The target is a DUF2914 domain-containing protein from Persephonella sp., possibly a single domain of it.

Target sequence: MKQFLKSAFLGLSLFSFAFAGTEVNQIVCGENVENREIVNPSDNLPNNLENIYCLSALKTDEAPTTVYHVWYYNGKEMAKIELPVKLNSPNYRVWSSKKLISSWTGDWKLSVLDKDGNVLAEKEFKVVKSEENNSNSEEENDNSKEENSNNNE

Starting minibinder: DEESEELLKAMIEVFEIFLASEDMKVGSGDDEEDEEDDEEYYEANKRIKEKFKKKLLKEFLELLKKYLKSQ

This is the structural model for those sequences.
Amino acid sequence: MKQFLKSAFLGLSLFSFAFAGTEVNQIVCGENVENREIVNPSDNLPNNLENIYCLSALKTDEAPTTVYHVWYYNGKEMAKIELPVKLNSPNYRVWSSKKLISSWTGDWKLSVLDKDGNVLAEKEFKVVKSEENNSNSEEENDNSKEENSNNNE
Amino acid sequence: DEESEELLKAMIEVFEIFLASEDMKVGSGDDEEDEEDDEEYYEANKRIKEKFKKKLLKEFLELLKKYLKSQ
């Protein structure tokens, strides 16, 4: 009579995975992507980069589905990028890049949205002035207008 | 002429965002893709980029109208 109770407890562990749709394990942002990983990850990226890269690792059991990377600068939407998710996986990685202009120092955010537009996760980072932002060291040769002004001979 | 200068700066910002939206790179670390998959990615993001660019052009036009009224 009481032996059904043990079987009921074993059944509960099977339901926990069937409830997850798409989740974000991690968001990493950095200076490049190589071999499916972010290169030089940082929460403070220099403004002399041509692009910033963000990677999100997803856990999903509803593939095929899609997610979006939405890039924000000081609260303003800068880009929305669709990233199809083709296979169920405990760690499906997708990444996108954003072209950077050197004046865009400040607070950045990468939001990962599901197919319905719900925010799954967000990552905040900063873009800061680089000390090499001004490449004057290569411009030290200014004018040598060798025409006139030098009347010596 | 501070209001006019702020409007011009806002227009420059919107235009910079517009120009910087031309380049986009995307990828997956868990799947190898061929050219057919790349075309699907491009088509989906093409429509999203066009919609975003249209939104930016509407913002630019609104700022321009405000600038003209401030003259």
């Amino acid at each position: 009579m009481k032996q059904f109770l043990k079987s009921a407890f074993l059944g509960l562990s099977l339901f926990s995975f069937a409830f997850a749709g798409t989740e974000v394990n991690q968001i990493v942002c950095g200076e490049n992507v190589e071999n499916r990983e972010i290169v030089n990850p940082s929460d403070n990226l220099p403004n002399n980069l041509e692009n910033i890269y963000c990677l999100s690792a997803l856990k999903t059991d509803e593939a095929p589905t899609t997610v979006y990377h939405v890039w924000y600068y000081n609260g303003k939407e800068m880009a929305k990028i669709e990233l199809p998710v083709k296979l169920n996986s405990p760690n499906y990685r997708v990444w996108s890049s954003k072209k950077l202009i050197s004046s865009w120092t400040g607070d950045w955010k990468l939001s990962v949205l599901d197919k319905d537009g719900n925010v799954l996760a967000e990552k905040e980072f900063k873009v800061v002035k680089s000390e090499e932002n001004n490449s004057n060291s290569e411009e030290e040769n200014d004018n040598s207008k060798e025409e006139n002004s030098n009347n010596n001979e | 002429d501070e209001e006019s200068e702020e409007l011009l700066k806002a227009m420059i910002e919107v235009f910079e965002i517009f120009l910087a939206s031309e380049d986009m790179k995307v990828g997956s670390g868990d799947d190898e893709e061929d050219e057919e998959d790349d075309e699907e990615y491009y088509e989906a993001n093409k429509r999203i980029k066009e919609k975003f660019k249209k939104k930016l052009l509407k913002e630019f036009l609104e700022l321009l109208k405000k600038y003209l009224k401030s003259q």

All structures and binding effects described here are computed, not measured.

## Mutant 1: positions 9 and 25

Changing the binder's K to E at position 9 and K to Y at position 25 gives a predicted loss against the starting design. That design remains the reference, the best so far, on which each mutant is built.

Position 9, in the first helix, has no lasting contact with the target in either form. Position 25 lies in the binder's strand, where its backbone hydrogen-bonds to target S97. Tyrosine keeps those bonds but rests against S97, whereas lysine lies against target W95. Leaving the tryptophan may be the cost, though the two edits cannot be separated.

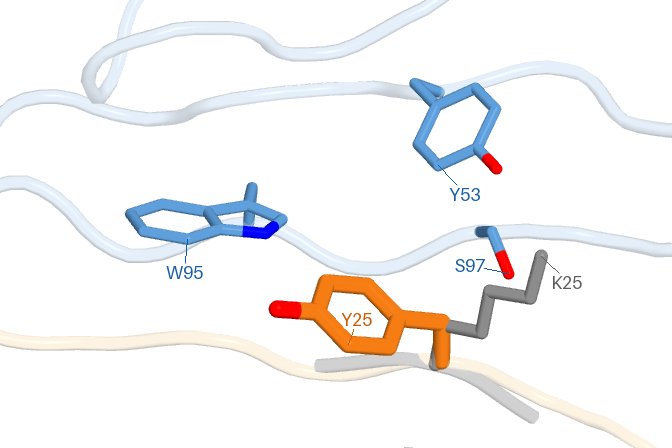
K to Y at position 25, with the old side chain in gray, the new one in orange and target Y53, W95 and S97 in blue. Only one of the repeated predictions is pictured each time, with dashes for its possible hydrogen bonds; the text follows the consensus of the predictions, so the two can differ.

## Mutant 2: position 20

With A to T at position 20, the design ranks better and becomes the reference.

This first-helix alanine touches target K99 and W104 and hydrogen-bonds to target K98 through its backbone. Threonine keeps both packing partners, adds target I101 and bonds to K98 through its side chain. Its methyl group and hydroxyl probably suit a site that offers both nonpolar surface and a polar partner.

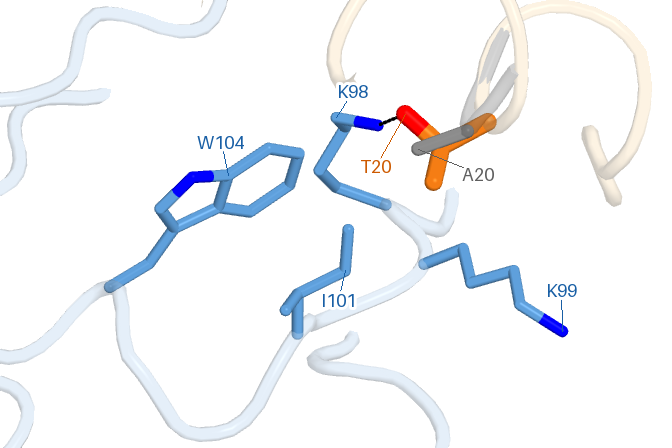
A to T at position 20, with target K98, K99, I101 and W104.

## Mutant 3: positions 26 and 45

Together, V to M at position 26 and N to L at position 45 are predicted to impair binding severely. Neither is kept.

In the strand, methionine extends the valine's contact with target L83 to I81 and S96. In the second helix, asparagine lies against target I81 and E82 and hydrogen-bonds to the E82 backbone. Leucine cannot make that bond and loses steady contact altogether. Binder E16 also parts from target W104. The missing backbone bond is a plausible cause, but methionine may contribute.

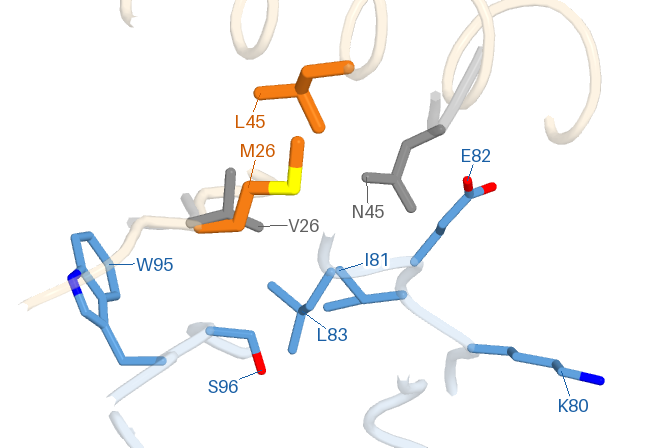
V to M at position 26 and N to L at position 45, with target I81, E82, L83 and S96.

## Mutant 4: position 25

The single edit K to E at position 25 leaves the ranking about the same, and the reference stands.

Glutamate preserves the backbone bonds to target S97 and the contact with W95, and adds packing and a hydrogen bond with target Y53. Neither the extra bond nor the reversed charge brings a predicted benefit, which suggests that charge matters little here.

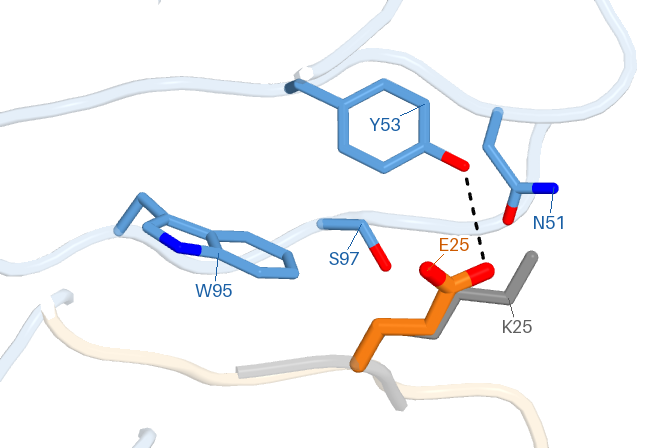
K to E at position 25, with target Y53, W95 and S97.

## Mutant 5: positions 24, 25 and 36

This mutant combines M to Q at position 24, K to R at position 25 and E to Q at position 36. It ranks worse and is dropped.

At the start of the strand, glutamine still touches target I81, though it is a more polar partner than methionine. Arginine keeps the bonds to target S97 but leaves W95, as tyrosine does. Position 36, in the second helix, has no steady contact before or after. Farther along, binder S28 and G29 each lose a hydrogen bond to target R93. The strand may be less well seated, but no single edit can be blamed.

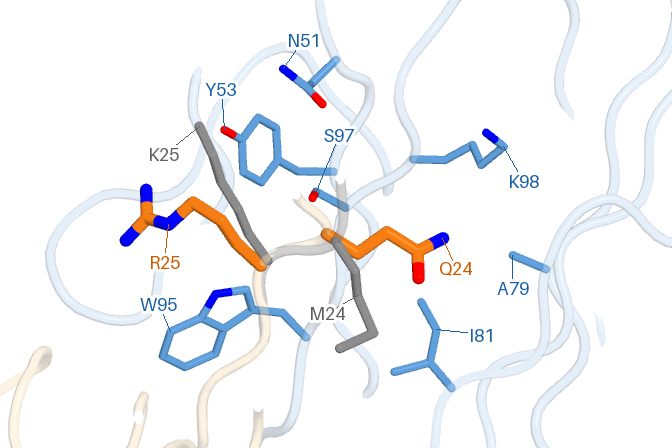
K to R at position 25 and M to Q at position 24, with target I81, W95 and S97.

## Mutant 6: positions 16 and 29

E to F at position 16 and G to V at position 29 leave predicted binding essentially unchanged, so neither is adopted.

In the first helix, phenylalanine covers target I101 and W104 as glutamate does, but gives up the hydrogen bond to W104, which binder E13 now makes. In the loop after the strand, valine keeps the backbone pairing with target R93, touches R93 and R36, and shifts another backbone bond from R93 to R36. The edits may each be neutral, or they may cancel.

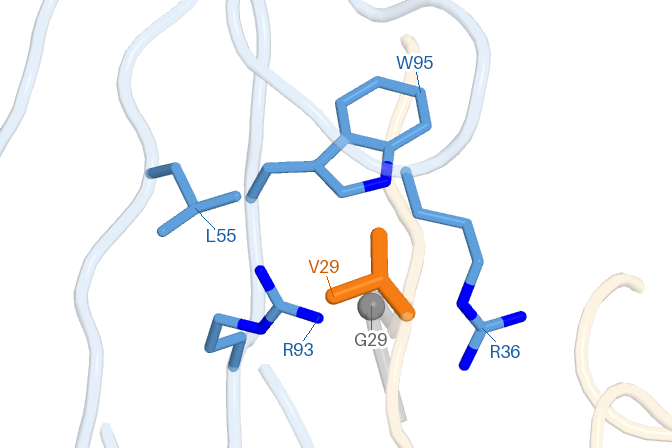
G to V at position 29, with target R36, R93 and W95.

## Mutant 7: position 23

After D to E at position 23, the design ranks level with the reference, which is retained.

This residue sits in the loop leading into the strand. Both acids lie against target K99 and form a salt bridge with it, so the flexible lysine apparently accommodates either length.

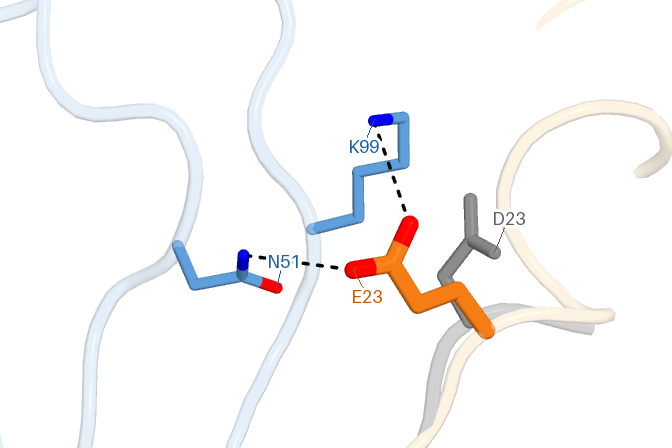
D to E at position 23, with target N51 and K99.

## Mutant 8: position 45

N to K at position 45 produces a large predicted loss and is discarded.

Lysine retains neither the asparagine's packing against target I81 and E82 nor its bond to the E82 backbone. Binder I48 also leaves target K80, and binder S28 and G29 lose bonds to R93. A positive charge near E82 might look attractive, but no salt bridge forms. As a lone edit, this shows that position 45 matters. With leucine also losing contact here, the likely requirement is a short amide that can bond to the target's backbone.

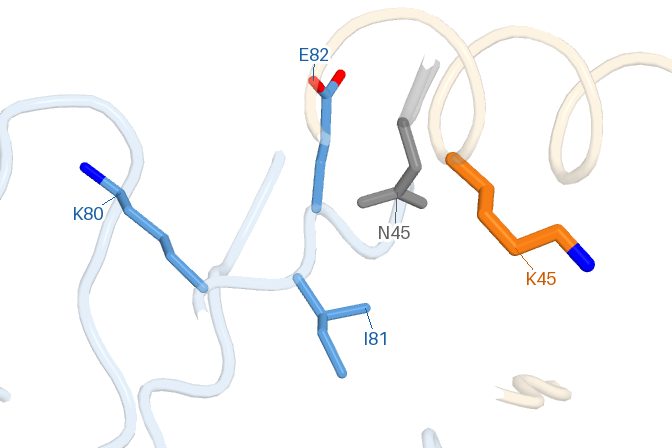
N to K at position 45, with target K80, I81 and E82.

## Mutant 9: positions 16, 52 and 59

The edits are E to L at position 16, F to N at position 52 and E to D at position 59. Jointly they are predicted to diminish binding sharply, and the reference stays.

Leucine touches target I101 but loses W104. In the second helix, phenylalanine spans target E77, M78 and A79, whereas the small, polar asparagine only grazes K80. Aspartate, shorter than glutamate, no longer forms the salt bridge with target K76. Each edit removes an interaction, so their shares of the loss are unknown.

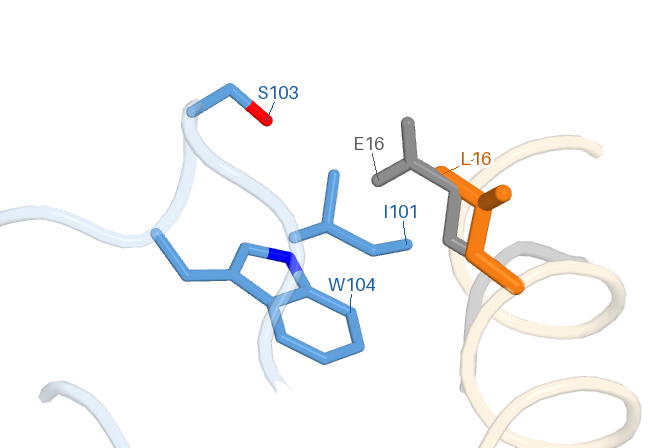
E to L at position 16, with target I101, S103 and W104.

## Mutant 10: positions 13 and 26

Pairing E to L at position 13 with V to A at position 26 is predicted to improve binding. Both edits pass into the new reference.

Glutamate in the first helix only brushes target Y73 and K76, while leucine settles against Y73 and W104. A nonpolar side chain is a natural match for these aromatic rings. In the strand, alanine trades the valine's contact with target L83 for one with S96. The leucine offers the more obvious explanation, but neither edit is tested alone.

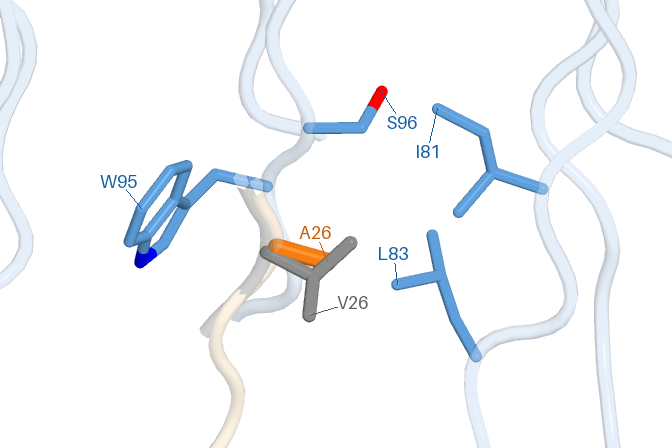
V to A at position 26, with target I81, L83, W95 and S96.

## Mutant 11: position 23

On the updated reference, D to E at position 23 is predicted to have no real effect and is left out.

Glutamate keeps the salt bridge to target K99, though it no longer packs against that lysine, and binder A44 gains a contact with target E82. The two acids again appear interchangeable.

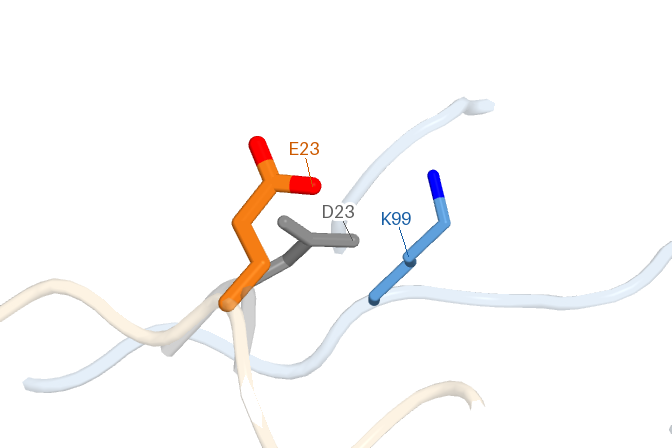
D to E at position 23, with target K99.

## Mutant 12: position 30

Making the edit D to E at position 30 hardly moves the ranking, and aspartate stays.

Both residues, in the loop after the strand, touch target Y92. The glutamate mutant lacks the backbone hydrogen bond to target R36, so that bond seems to contribute little at this position.

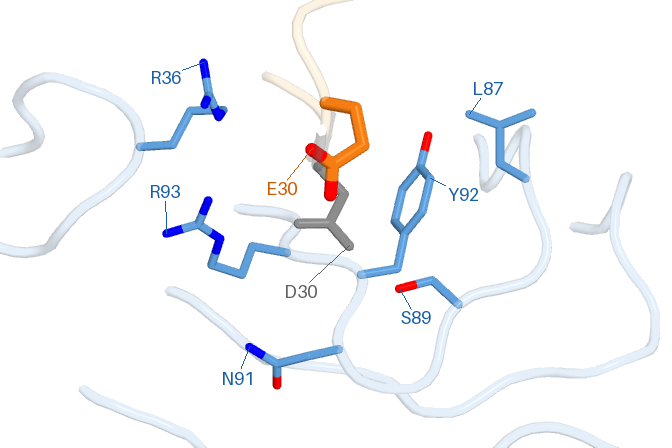
D to E at position 30, with target R36, Y92 and R93.

## Mutant 13: positions 16 and 20

A steep predicted loss follows from E to I at position 16 with T to N at position 20. The reference is unchanged.

Isoleucine still touches target W104 but gives up I101 and the hydrogen bond to the tryptophan. Asparagine bonds to target K99 instead of K98 and loses all of the threonine's packing against K99, I101 and W104. Both edits thin the first helix's cover of the same nonpolar patch, which probably explains the result.

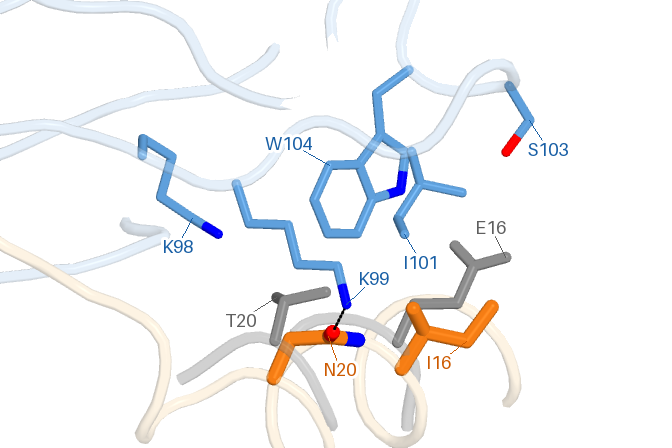
T to N at position 20 and E to I at position 16, with target K98, K99, I101 and W104.

## Mutant 14: positions 17 and 20

Here I to K at position 17 accompanies T to Q at position 20. The pair is expected to hurt badly and is not carried forward.

Isoleucine in the first helix lies against target K76 and M78. Lysine keeps M78 and bonds to the target's E77 backbone, but loses K76, perhaps through charge repulsion. Glutamine retains the threonine's packing partners without its hydrogen bond to target K98. Binder F52 also loses target A79. Either edit could account for the loss.

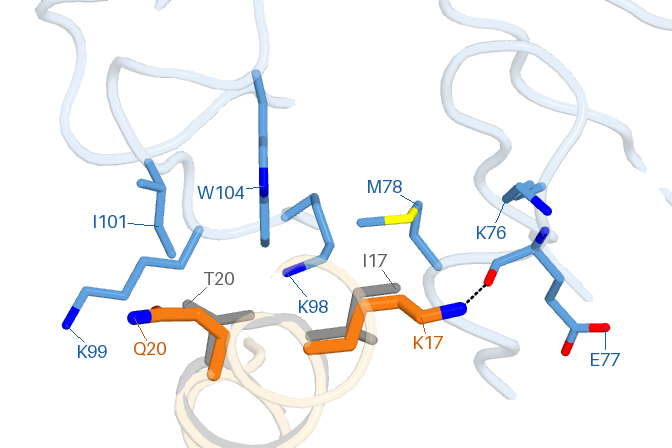
T to Q at position 20 and I to K at position 17, with target K76, M78, K98 and W104.

## Mutant 15: position 25

Applied to the current reference, K to E at position 25 is neutral in the prediction and is not taken up.

Glutamate holds the contacts with target W95 and S97 and adds a hydrogen bond to Y53. That extra bond once more appears to be worth little.

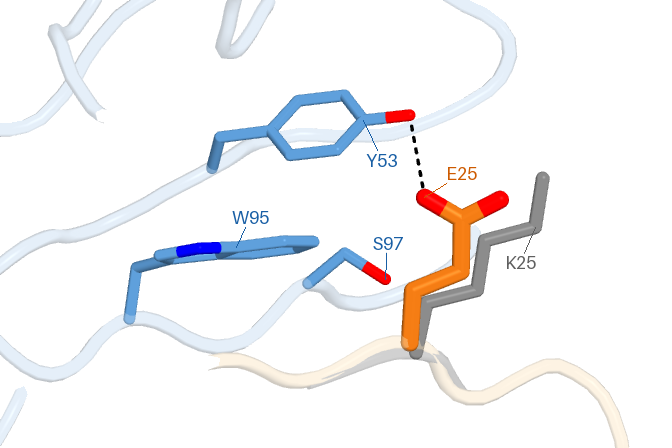
K to E at position 25, with target Y53, W95 and S97.

## Mutant 16: positions 13 and 30

With L to S at position 13 and D to R at position 30, the design ranks worse, and both edits are dropped.

The small, polar serine loses the leucine's contacts with target Y73 and W104, and binder E16 comes away from W104 too. Arginine keeps the aspartate's contacts with target R36 and Y92 and adds L87, but brings a positive charge close to target K86. Lost aromatic packing and repulsion are both credible causes.

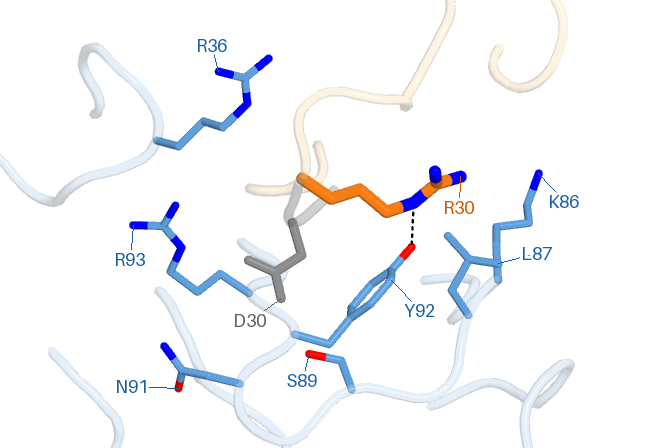
D to R at position 30, with target R36, K86, L87 and Y92.

## Mutant 17: positions 21, 25 and 28

The combination of S to A at position 21, K to E at position 25 and S to V at position 28 is predicted to boost binding. It becomes the reference.

Position 21, in the first helix, has no steady target contact, although alanine generally favors a helix. Glutamate keeps the usual contacts with target W95 and S97. At the end of the strand, serine only skims its neighbors, whereas valine nestles against target P84 and V94 and bonds to R36 through its backbone. Binder M24 and Y41 gain packing, while the salt bridges from binder D23 to target K99 and binder D37 to target K86 disappear.

Since glutamate at position 25 is neutral alone, the nonpolar, strand-favoring valine is the likeliest contributor, though it is not isolated from the alanine.

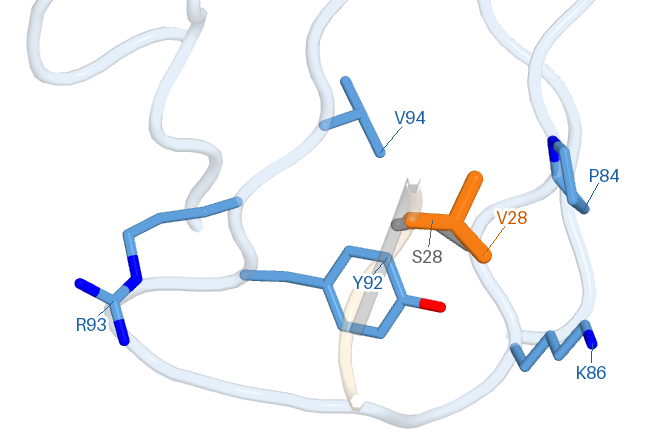
S to V at position 28, with target P84, Y92, R93 and V94.

## Mutant 18: positions 13, 17 and 31

L to E at position 13, I to L at position 17 and D to E at position 31 are together expected to hurt. None is retained.

Glutamate at position 13 keeps target Y73 but loses the leucine's contacts with K76 and W104. Leucine at position 17 holds target M78 and loses K76. In the loop, position 31 goes from grazing target R36 to touching K86. Binder T20 also loses W104 and its backbone bond to K98. A looser first helix is the probable cause, in keeping with the serine mutant at position 13.

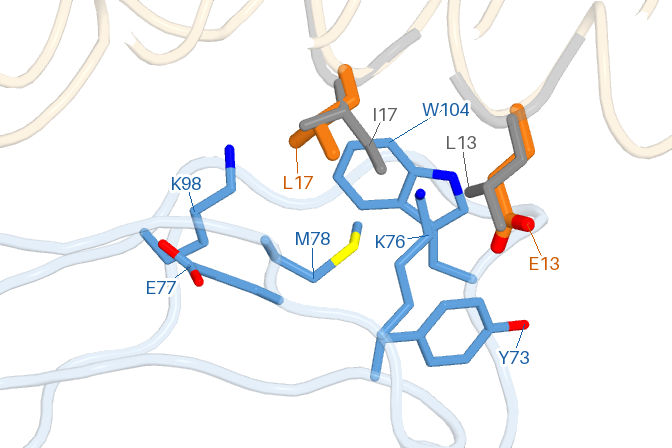
I to L at position 17 and L to E at position 13, with target Y73, K76, M78 and W104.

## Mutant 19: position 25

E to N at position 25 ranks about even with the reference, so glutamate stays.

Asparagine preserves the contact with target W95 and the backbone bonds to S97. Nearby, binder V28 exchanges target V94 for Y92, and binder D23 gains a backbone bond to target K99. Lysine, glutamate and asparagine all touch W95 and rank alike, suggesting that this contact and the backbone pairing matter more than charge.

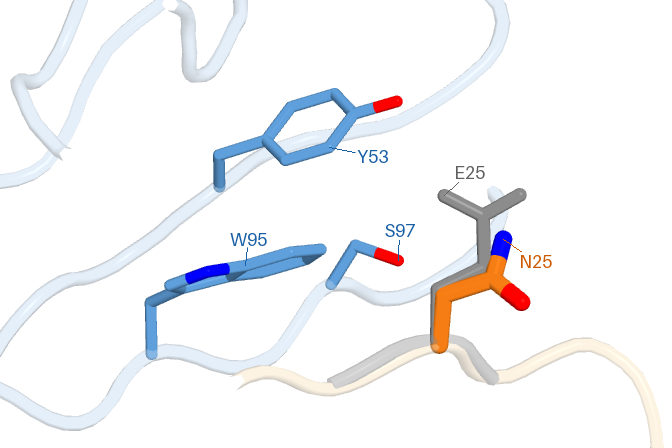
E to N at position 25, with target Y53, W95 and S97.

## The resulting design

The best design overall is mutant 17, which ranks far better than the start and has a confidently predicted interface. It carries E to L at position 13, A to T at 20, S to A at 21, K to E at 25, V to A at 26 and S to V at 28.

Final sequence: DEESEELLKAMILVFEIFLTAEDMEAGVGDDEEDEEDDEEYYEANKRIKEKFKKKLLKEFLELLKKYLKSQ

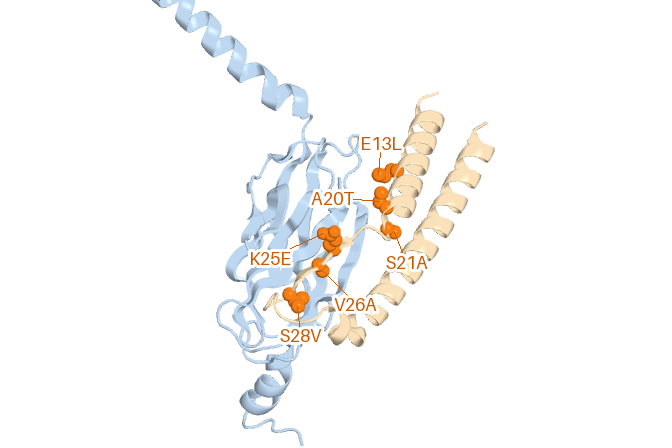
The final complex, with the target in pale blue, the binder in pale orange and side chains that differ from the start as orange spheres.

## What the target wants

The predictions favor a central binder strand whose backbone pairs with target S97, W95 and R93 through positions 25, 27 and 29. Position 25 accepts lysine, glutamate or asparagine, while tyrosine and arginine leave W95 and occur only in lower-ranked mutants. The preferred strand also has methionine at 24 against target A79 and I81, alanine at 26 against S96, and valine at 28 against P84 and V94.

On the first helix, they favor covering target Y73, K76, M78, I101 and W104, with leucine at 13, isoleucine at 17 and threonine at 20. Threonine, which combines packing with a bond to target K98, is the only gain traced to a single edit. Position 16 fares best in designs where it touches both I101 and W104, as glutamate and phenylalanine can. Polar residues at 13, lysine at 17 and amides at 20 are best avoided, although that evidence comes from combined edits.

On the second helix, the clearest preference is asparagine at 45, bonded to the target's E82 backbone. Lysine and leucine both lose that contact. With less certainty, the predictions favor keeping phenylalanine at 52 over target E77 to A79 and glutamate at 59 within reach of K76. The loops are more permissive, taking either acid at 23 and 30, though a positive charge near target K86 looks risky.